# Antibody Fv design against a Bacillota GntR family transcriptional regulator

Target sequence: MDIVLSSKSPLPIYKQIEECIKSDILSRKLKGDEPLPSIRQLASSLKISVITIKNAYEELEKDGFIYSCPGKGFYVCFFTEAQLRLYKKAIVKQTIENQMSYLRPMGISEEEIKDVFKNVK

Starting Fv: VH: QVQLVESGGGVVQPGRSLRLSCASSGFTSKDNAIHWVRQPPGKGLEWVAFIILVTDDKYYSDSVKGRFTISRDNSKNTVYLQMNSLRAEDTALYYCARDGARQLPLGPLGYWGQGTLVTVSS VL: EIVLTQSPSSLSASVQDRVTITCRASQVISTQLAWFQQKPGKAPKLLIYAALALQSGVPSRFRGSGSGTDFTLTISSLQPEDFATYYCQQYYSLPLTFGGGTKVDIK

The two are predicted to dock like this:
């Protein structure tokens, strides 16, 4: 599990933790039904508050990435390759639509956007 | 509060068509999937179809493929099930349902409507 | 398509009995299994997801267990409001499928 926190990010720390864990799940670095560190263990490891980790885990659970078992802690939800493909497609589509909604009022044309995409590495 | 409300059920003759609606309120996420699940009177549950709202991807059970079409309106607050070439075995209470998780389109069905009854008889 | 076989199809039990219902999948589905309760005239209610995770607001007397192909729902002390029909459902692959149901009746 790779968690890299940055003071330069506009995201709150709990959101950075959430995004790191989500990325590890989507890339299969964290496998389905694998246990996560306890809230206390991760807070100690990262030298941040327990409340911050709790908030990150709660958001991951609400989004369907992890589940809790009373008395046992938190676990990574299992996803098949087909399920991950559906979810990743939805992320790409929503992200692009959000950026288009941001760009369109600025008068940036679809042609200009397509031209930039031709050169994106 | 999440609410799902089905409508459009009724009594129709075999070979005819009906369109069901599923209206959602409380919250709506473009990442969610809306499912149709049916239950013949006194029998078990059968999954019918779903649509992923953000991608418009659609999937059907073999029992309805080619006869039923799932769609949504432009606001994505209402999902439709167009049922063509209806048969007696399509008689059932039709539920719409959605996953409780905001970002996963295929998961456990956490929210259900009350159902709308479709009766196909001569 | 993945077939879910529930056992038993019905059972009779008394209040405070321990009740066990099984669900067997025709192929490995890891933990991608949910349990539902349905009372007459009502929509199904989600009890358990991920084979063993308790849905919010569901009493702790309900417990799910298993992974792979063999799954169990246990009610540790049956209450009057628990007389209902129970369904398992897999969400591992399309088409989504349900078990045939288990009706739990008063003895």
């Amino acid at each position: 599990m790779d968690i890299v926190l940055s003071s330069k990010s506009p995201l709150p720390i709990y959101k950075q933790i959430e995004e790191c864990i989500k990325s590890d799940i989507l890339s299969r670095k964290l496998k389905g039904d694998e246990p996560l560190p306890s809230i206390r263990q991760l807070a100690s490891s990262l030298k941040i508050s327990v409340i911050t980790i709790k908030n990150a885990y709660e958001e991951l659970e609400k989004d369907g990435f992890i589940y809790s078992c009373p008395g046992k802690g938190f676990y990574v939800c299992f996803f098949t390759e087909a399920q991950l493909r559906l979810y990743k497609k939805a992320i790409v589509k929503q992200t692009i639509e959000n950026q288009m909604s941001y760009l369109r009022p600025m008068g940036i044309s679809e042609e200009e956007i397509k031209d930039v995409f031709k050169n994106v590495k | 509060q999440v609410q799902l409300v089905e409508s459009g059920g009724g009594v129709v003759q075999p070979g005819r068509s009906l369109r069901l609606s599923c209206a959602s309120s409380g919250f709506t996420s473009k990442d969610n999937a809306i499912h149709w699940v049916r239950q013949p009177p006194g029998k078990g549950l059968e999954w019918v179809a779903f649509i992923i709202l953000v991608t418009d991807d659609k999937y059907y059970s073999d029992s309805v493929k080619g006869r039923f079409t799932i769609s949504r309106d432009n606001s994505k607050n209402t999902v439709y099930l167009q049922m063509n070439s209806l048969r007696a075995e399509d008689t059932a209470l039709y539920y719409c349902a959605r996953d409780g998780a905001r970002q996963l389109p295929l998961g456990p069905l956490g929210y259900w409507g009350q159902g709308t009854l479709v009766t196909v008889s001569s | 398509e993945i077939v879910l076989t529930q056992s038993p199809s019905s059972l009779s039990a008394s209040v405070q009995d321990r009740v066990t219902i099984t669900c067997r999948a025709s192929q490995v589905i890891s933990t991608q299994l949910a349990w539902f309760q349905q009372k007459p005239g009502k929509a199904p209610k989600l009890l358990i997801y991920a084979a063993l995770a308790l849905q919010s607001g569901v009493p702790s007397r309900f417990r799910g267990s298993g992974s792979g192909t063999d799954f169990t729902l246990t009610i540790s002390s049956l209450q009057p409001e628990d007389f209902a029909t129970y369904y398992c459902q897999q969400y591992y692959s399309l088409p989504l499928t349900f078990g045939g149901g288990t009706k739990v009746d008063i003895k």

The site spans the target helix bearing Q83, L86, Y87, K89 and A90, the stretch from D63 to C69, and loop residues D33, F78 and F79. Initially, CDR-H2 lies along the helix, CDR-H3 reaches between it and D63, and the light chain covers D33, Y67 and F78.

Binder residues are marked heavy or light, unmarked residues are the target's, and numbering is sequential along each chain. All structures and binding effects here are model predictions rather than experimental findings. Each trial is compared with the parent sequence, the best design up to that point.

## CDR-H3 and the surrounding loops

Heavy D31E + light Y92L is evaluated first, and the predicted call is neutral. The longer heavy E31 reaches A90 and Q94, where aspartate only grazed A90. Light L92 covers F78 and T80 as tyrosine did, suggesting that the ring is dispensable.

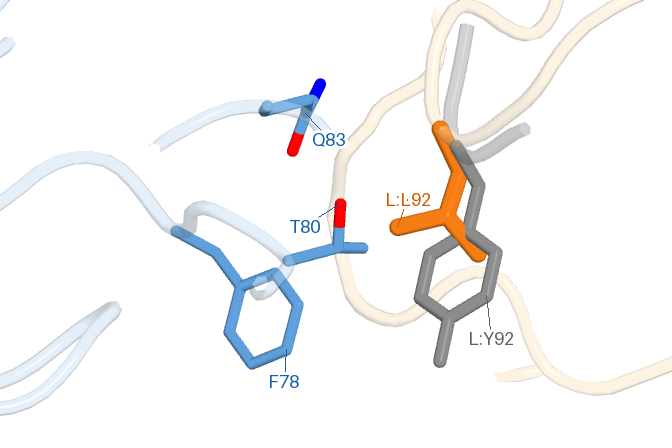
Light Y92L near target F78, T80 and Q83, with the old side chain gray, the new one orange and target residues blue. The close-ups each come from a single predicted structure, whose polar contacts are dashed; some don't hold up in repeat predictions, and the text doesn't count them.

In the heavy Q103L + L104I variant, the predicted interaction is strengthened. Heavy L103 gives up glutamine's hydrogen bond to Y87, still rests against Y87 and D63, and gains a backbone hydrogen bond with D63. Heavy I104 keeps F79 and Y87 while exchanging G64 for F65 and Q83. A closer nonpolar fit among these aromatic rings may help, though neither swap is tested alone. Both are carried forward.

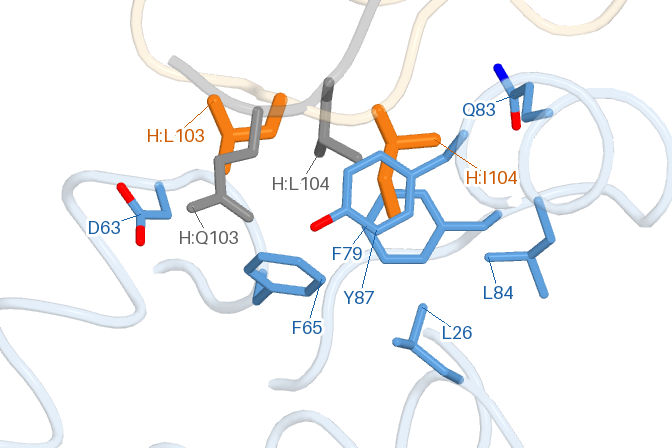
Heavy Q103L + L104I near target D63, F65, F79 and Y87.

Heavy G100R + light L52V leaves the modelled hold on the target tighter. Heavy R100 donates a hydrogen bond to the E61 backbone, where glycine had no lasting contact. Light V52 keeps C69 and adds Y67, while heavy I104 gains a backbone bond with D63. Either swap could be responsible, and both join the parent sequence.

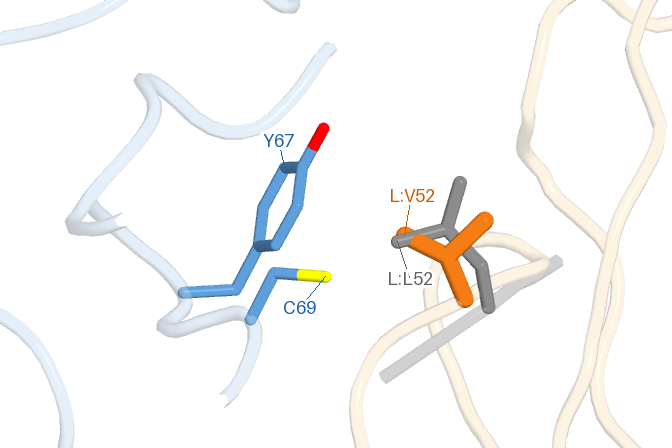
Light L52V beside target Y67 and C69.

## The Q83 helix and the D63 region

For heavy L106M + light S30A, the predicted verdict is neutral. Heavy M106 keeps the backbone bond to Q83, which needs no particular side chain, and leans on Q83 instead of L86. Light A30 meets F78 as serine did.

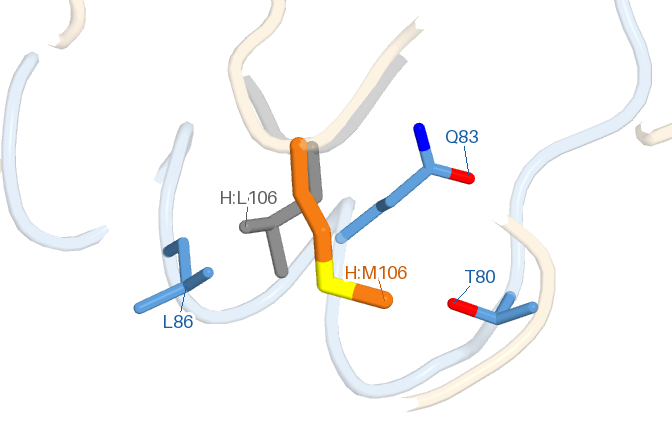
Heavy L106M near target T80, Q83 and L86.

Heavy L103M + light A53K comes out with poorer predicted binding. Heavy M103 retains the D63 and Y87 contacts, and light K53 still lies against Y67. Elsewhere, heavy V54 leaves Q94, and hydrogen bonds from heavy R100 to E61 and light T31 to D33 disappear. A charge may sit poorly beside Y67, but the contacts do not identify the cause. The pair is dropped.

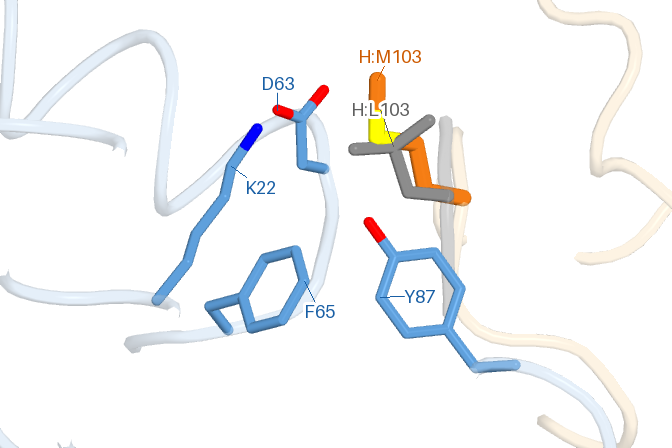
Heavy L103M near target K22, D63, F65 and Y87.

With heavy K30L + G107Y, predicted affinity stays about where it was. Heavy L30 settles against Q94, which lysine only brushed, and heavy Y107 reaches C77, where glycine merely skimmed Q83. Heavy L103 and P105 lose backbone bonds to D63 and Q83, possibly offsetting the added contact.

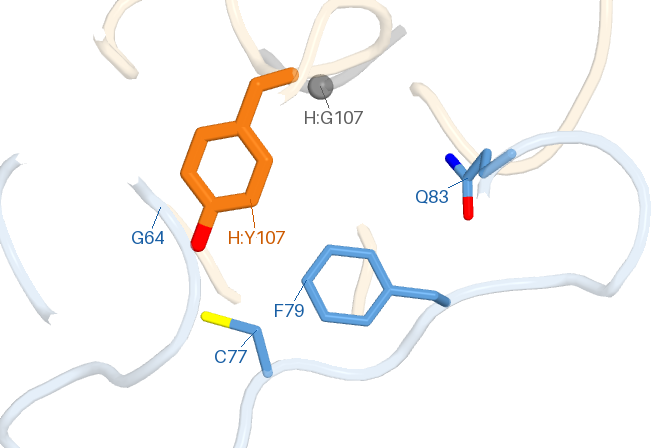
Heavy G107Y near target G64, C77, F79 and Q83.

The predicted call on heavy S29N + D57E is neutral. Heavy N29 loses serine's faint touch on Q94. Heavy E57 leaves L86 but keeps the salt bridge to K89, so either acid appears able to pair with this lysine.

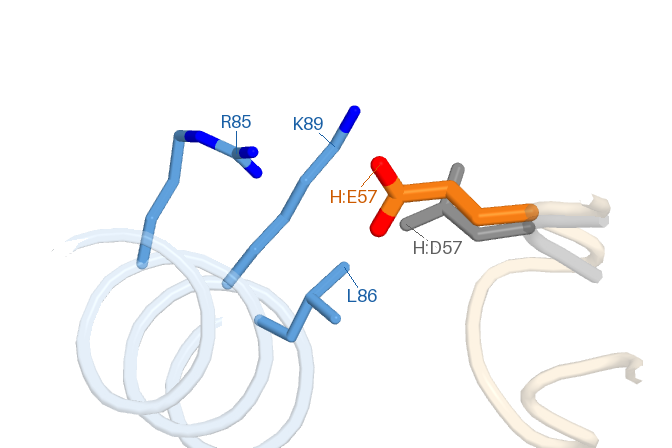
Heavy D57E near target R85, L86 and K89.

In the heavy D57E + L103F variant, the modelled interaction is preserved. Heavy E57 again pairs with K89, and heavy F103 takes leucine's place against D63 and Y87. Heavy 103 and 104 both lose their backbone bonds with D63, at no evident net cost.

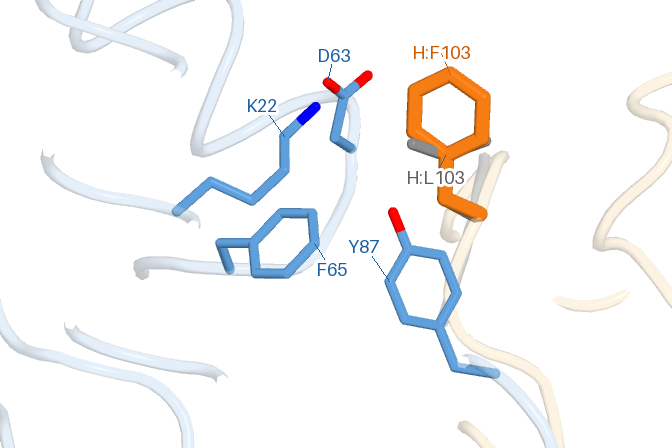
Heavy L103F near target K22, D63, F65 and Y87.

## The first CDRs and the tip of CDR-H3

Heavy D31L + I34T gives a tighter predicted hold than the parent sequence. Aspartate at heavy 31 had no persistent contact, whereas leucine lies against A90, I91 and Q94. It plausibly suits this partly nonpolar helix face better than the glutamate tried earlier. Heavy 34 stays off the target with either residue, though an indirect effect remains possible. Both swaps are carried forward.

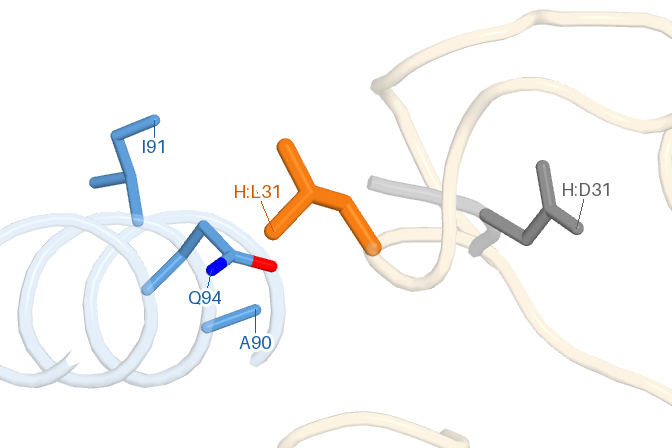
Heavy D31L beside target A90, I91 and Q94, with the old binder laid onto the new pose.

Looking at light T31M + Y92L, the computed verdict is neutral. Light M31 still touches D33 but lacks threonine's hydroxyl and its hydrogen bond, while light L92 keeps F78. Light Q32 also loses its bond to Q83, suggesting some slack in these polar contacts.

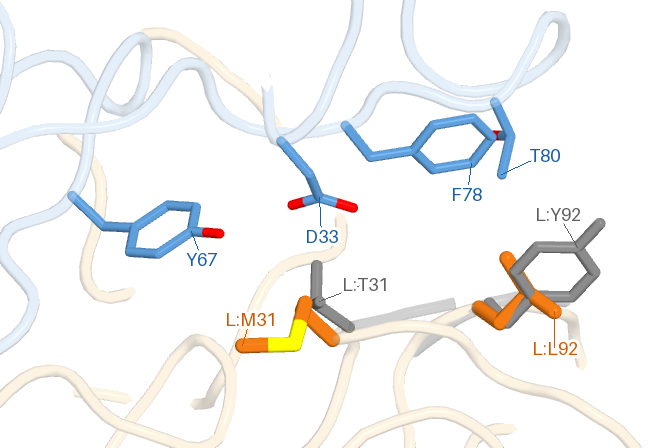
Light T31M + Y92L near target D33, Y67, F78 and T80.

Heavy D99G + L103Q leaves predicted binding essentially unaffected. Heavy 99 makes no lasting contact before or after. Heavy Q103 keeps the D63 backbone bond and trades leucine's contact with Y87 for a hydrogen bond to K22. The earlier gain therefore may not depend on leucine here.

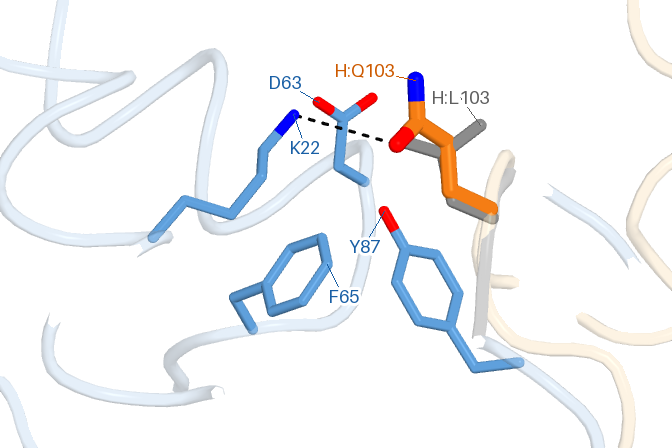
Heavy L103Q near target K22, D63, F65 and Y87.

With heavy I104Q + light Y92Q, expected affinity holds roughly level. Heavy Q104 keeps only F79, giving up G64, F65, Y87 and the D63 backbone bond, and light Q92 moves from F78 to T80. Heavy L106 and light Y91 pick up Q83, which may compensate.

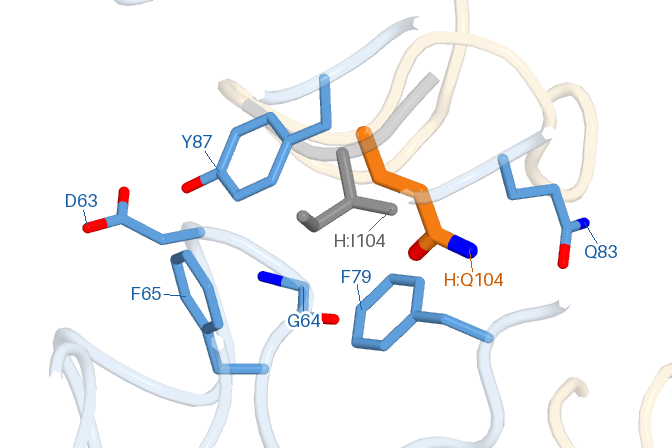
Heavy I104Q near target D63, F65, F79 and Y87.

For heavy L103P + I104N, the predicted call is neutral. Both positions lose their backbone bonds with D63, but heavy P103 takes over isoleucine's contacts with G64, F65, F79 and Y87. Heavy N104 touches F79 and hydrogen-bonds to Q83. The loop seems able to cover the aromatic patch from either position.

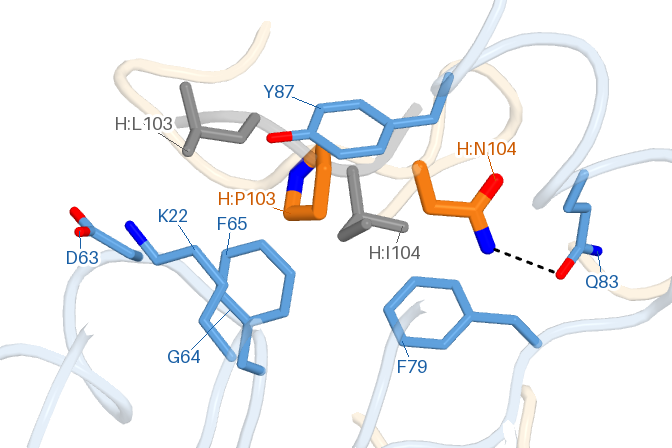
Heavy L103P + I104N near target F65, F79, Q83 and Y87.

## The second CDRs and the center of the site

In the heavy V54I + light L54I variant, the predicted interaction is preserved. Heavy I54 repeats valine's contacts with A90, K93 and Q94, including the backbone bond to K93, so its extra carbon finds no new partner. Light I54 reaches P70, where leucine only grazed S68.

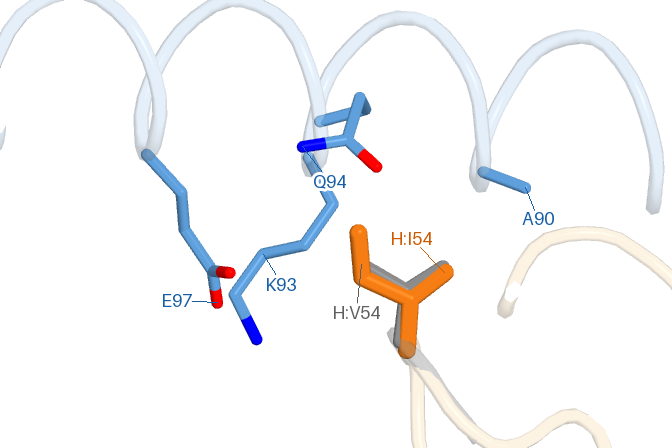
Heavy V54I near target A90, K93, Q94 and E97.

Light S30R + A53L leaves the modelled hold much as it was. Light R30 keeps F78 but loses serine's hydrogen bond to D33, forming no salt bridge in its place. Light L53 stays on Y67. The heavy R100 and light T31 hydrogen bonds vanish here too, so their loss alone is unlikely to explain the decline with heavy L103M + light A53K.

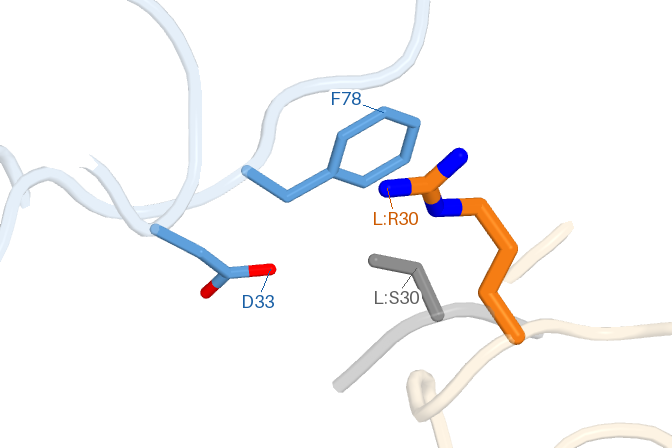
Light S30R beside target D33 and F78.

Looking at heavy D57Y + A101V, the predicted verdict is unfavorable. Heavy Y57 keeps L86 but, being uncharged, cannot form the K89 salt bridge. Heavy V101 presses against D63 and G64, which alanine only brushed, and heavy R100 loses its bond to E61. The missing charge pair is a plausible cause, since glutamate at heavy 57 is tolerated, but crowding by valine could also contribute. Neither swap is kept.

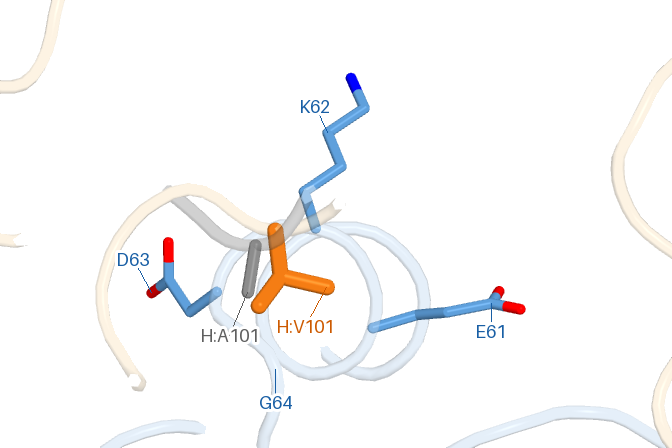
Heavy A101V near target E61, K62, D63 and G64.

Heavy I104Y + light Y92T comes out with predicted binding about unchanged. Heavy Y104 keeps F79 and Y87 and adds Q83, while losing G64, F65 and the D63 backbone bond. The smaller light T92 leaves F78 and only skims T80 and Q83. New contacts from heavy I52 and Y59 to L86 may balance these losses.

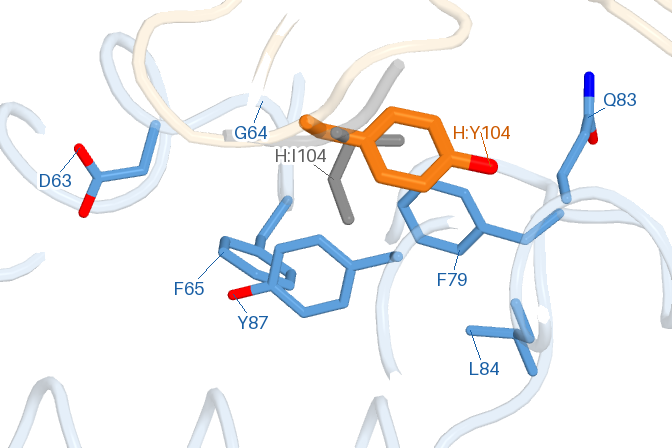
Heavy I104Y near target F65, F79, Q83 and Y87.

## The overall best design

The best design combines heavy D31L + I34T + G100R + Q103L + L104I with light L52V. It is predicted to bind far better than the starting Fv, and its modelled interface is confident.

Final Fv: VH: QVQLVESGGGVVQPGRSLRLSCASSGFTSKLNATHWVRQPPGKGLEWVAFIILVTDDKYYSDSVKGRFTISRDNSKNTVYLQMNSLRAEDTALYYCARDRARLIPLGPLGYWGQGTLVTVSS VL: EIVLTQSPSSLSASVQDRVTITCRASQVISTQLAWFQQKPGKAPKLLIYAAVALQSGVPSRFRGSGSGTDFTLTISSLQPEDFATYYCQQYYSLPLTFGGGTKVDIK

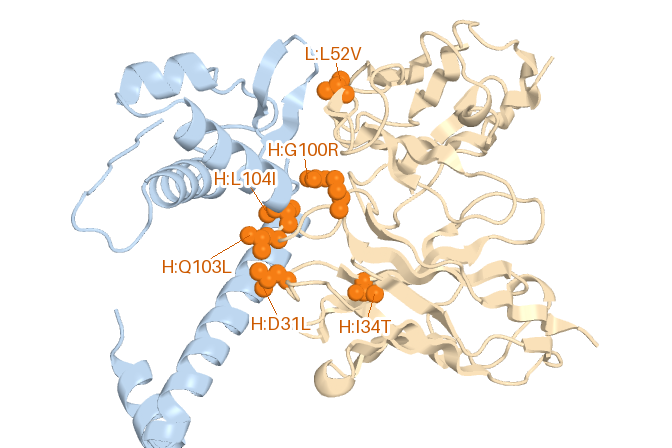
The final complex, with the target pale blue, the binder pale orange and side chains that differ from the start as orange spheres.

## What this target wants

The predictions favor a CDR-H3 tip that covers F65, F79 and Y87. Leucine and isoleucine at heavy 103 and 104 do this, although several polar and aromatic replacements are tolerated. Beside them, heavy R100 hydrogen-bonds to the E61 backbone, and the unvaried heavy R102 forms salt bridges with E59 and D63.

Along the helix, the favored pattern is leucine at heavy 31 against A90 and I91, a branched nonpolar residue at heavy 54, and an acid at heavy 57 facing K89. On the light chain, V52 and an uncharged residue at light 53 cover Y67, while light 30, 31 and 92 accept varied side chains.

The combinations to avoid are heavy D57Y + A101V and heavy L103M + light A53K, though neither predicted loss can be assigned to one swap. Extra contact alone often brings no predicted gain, so each swap is best judged by what the whole interface gains and loses.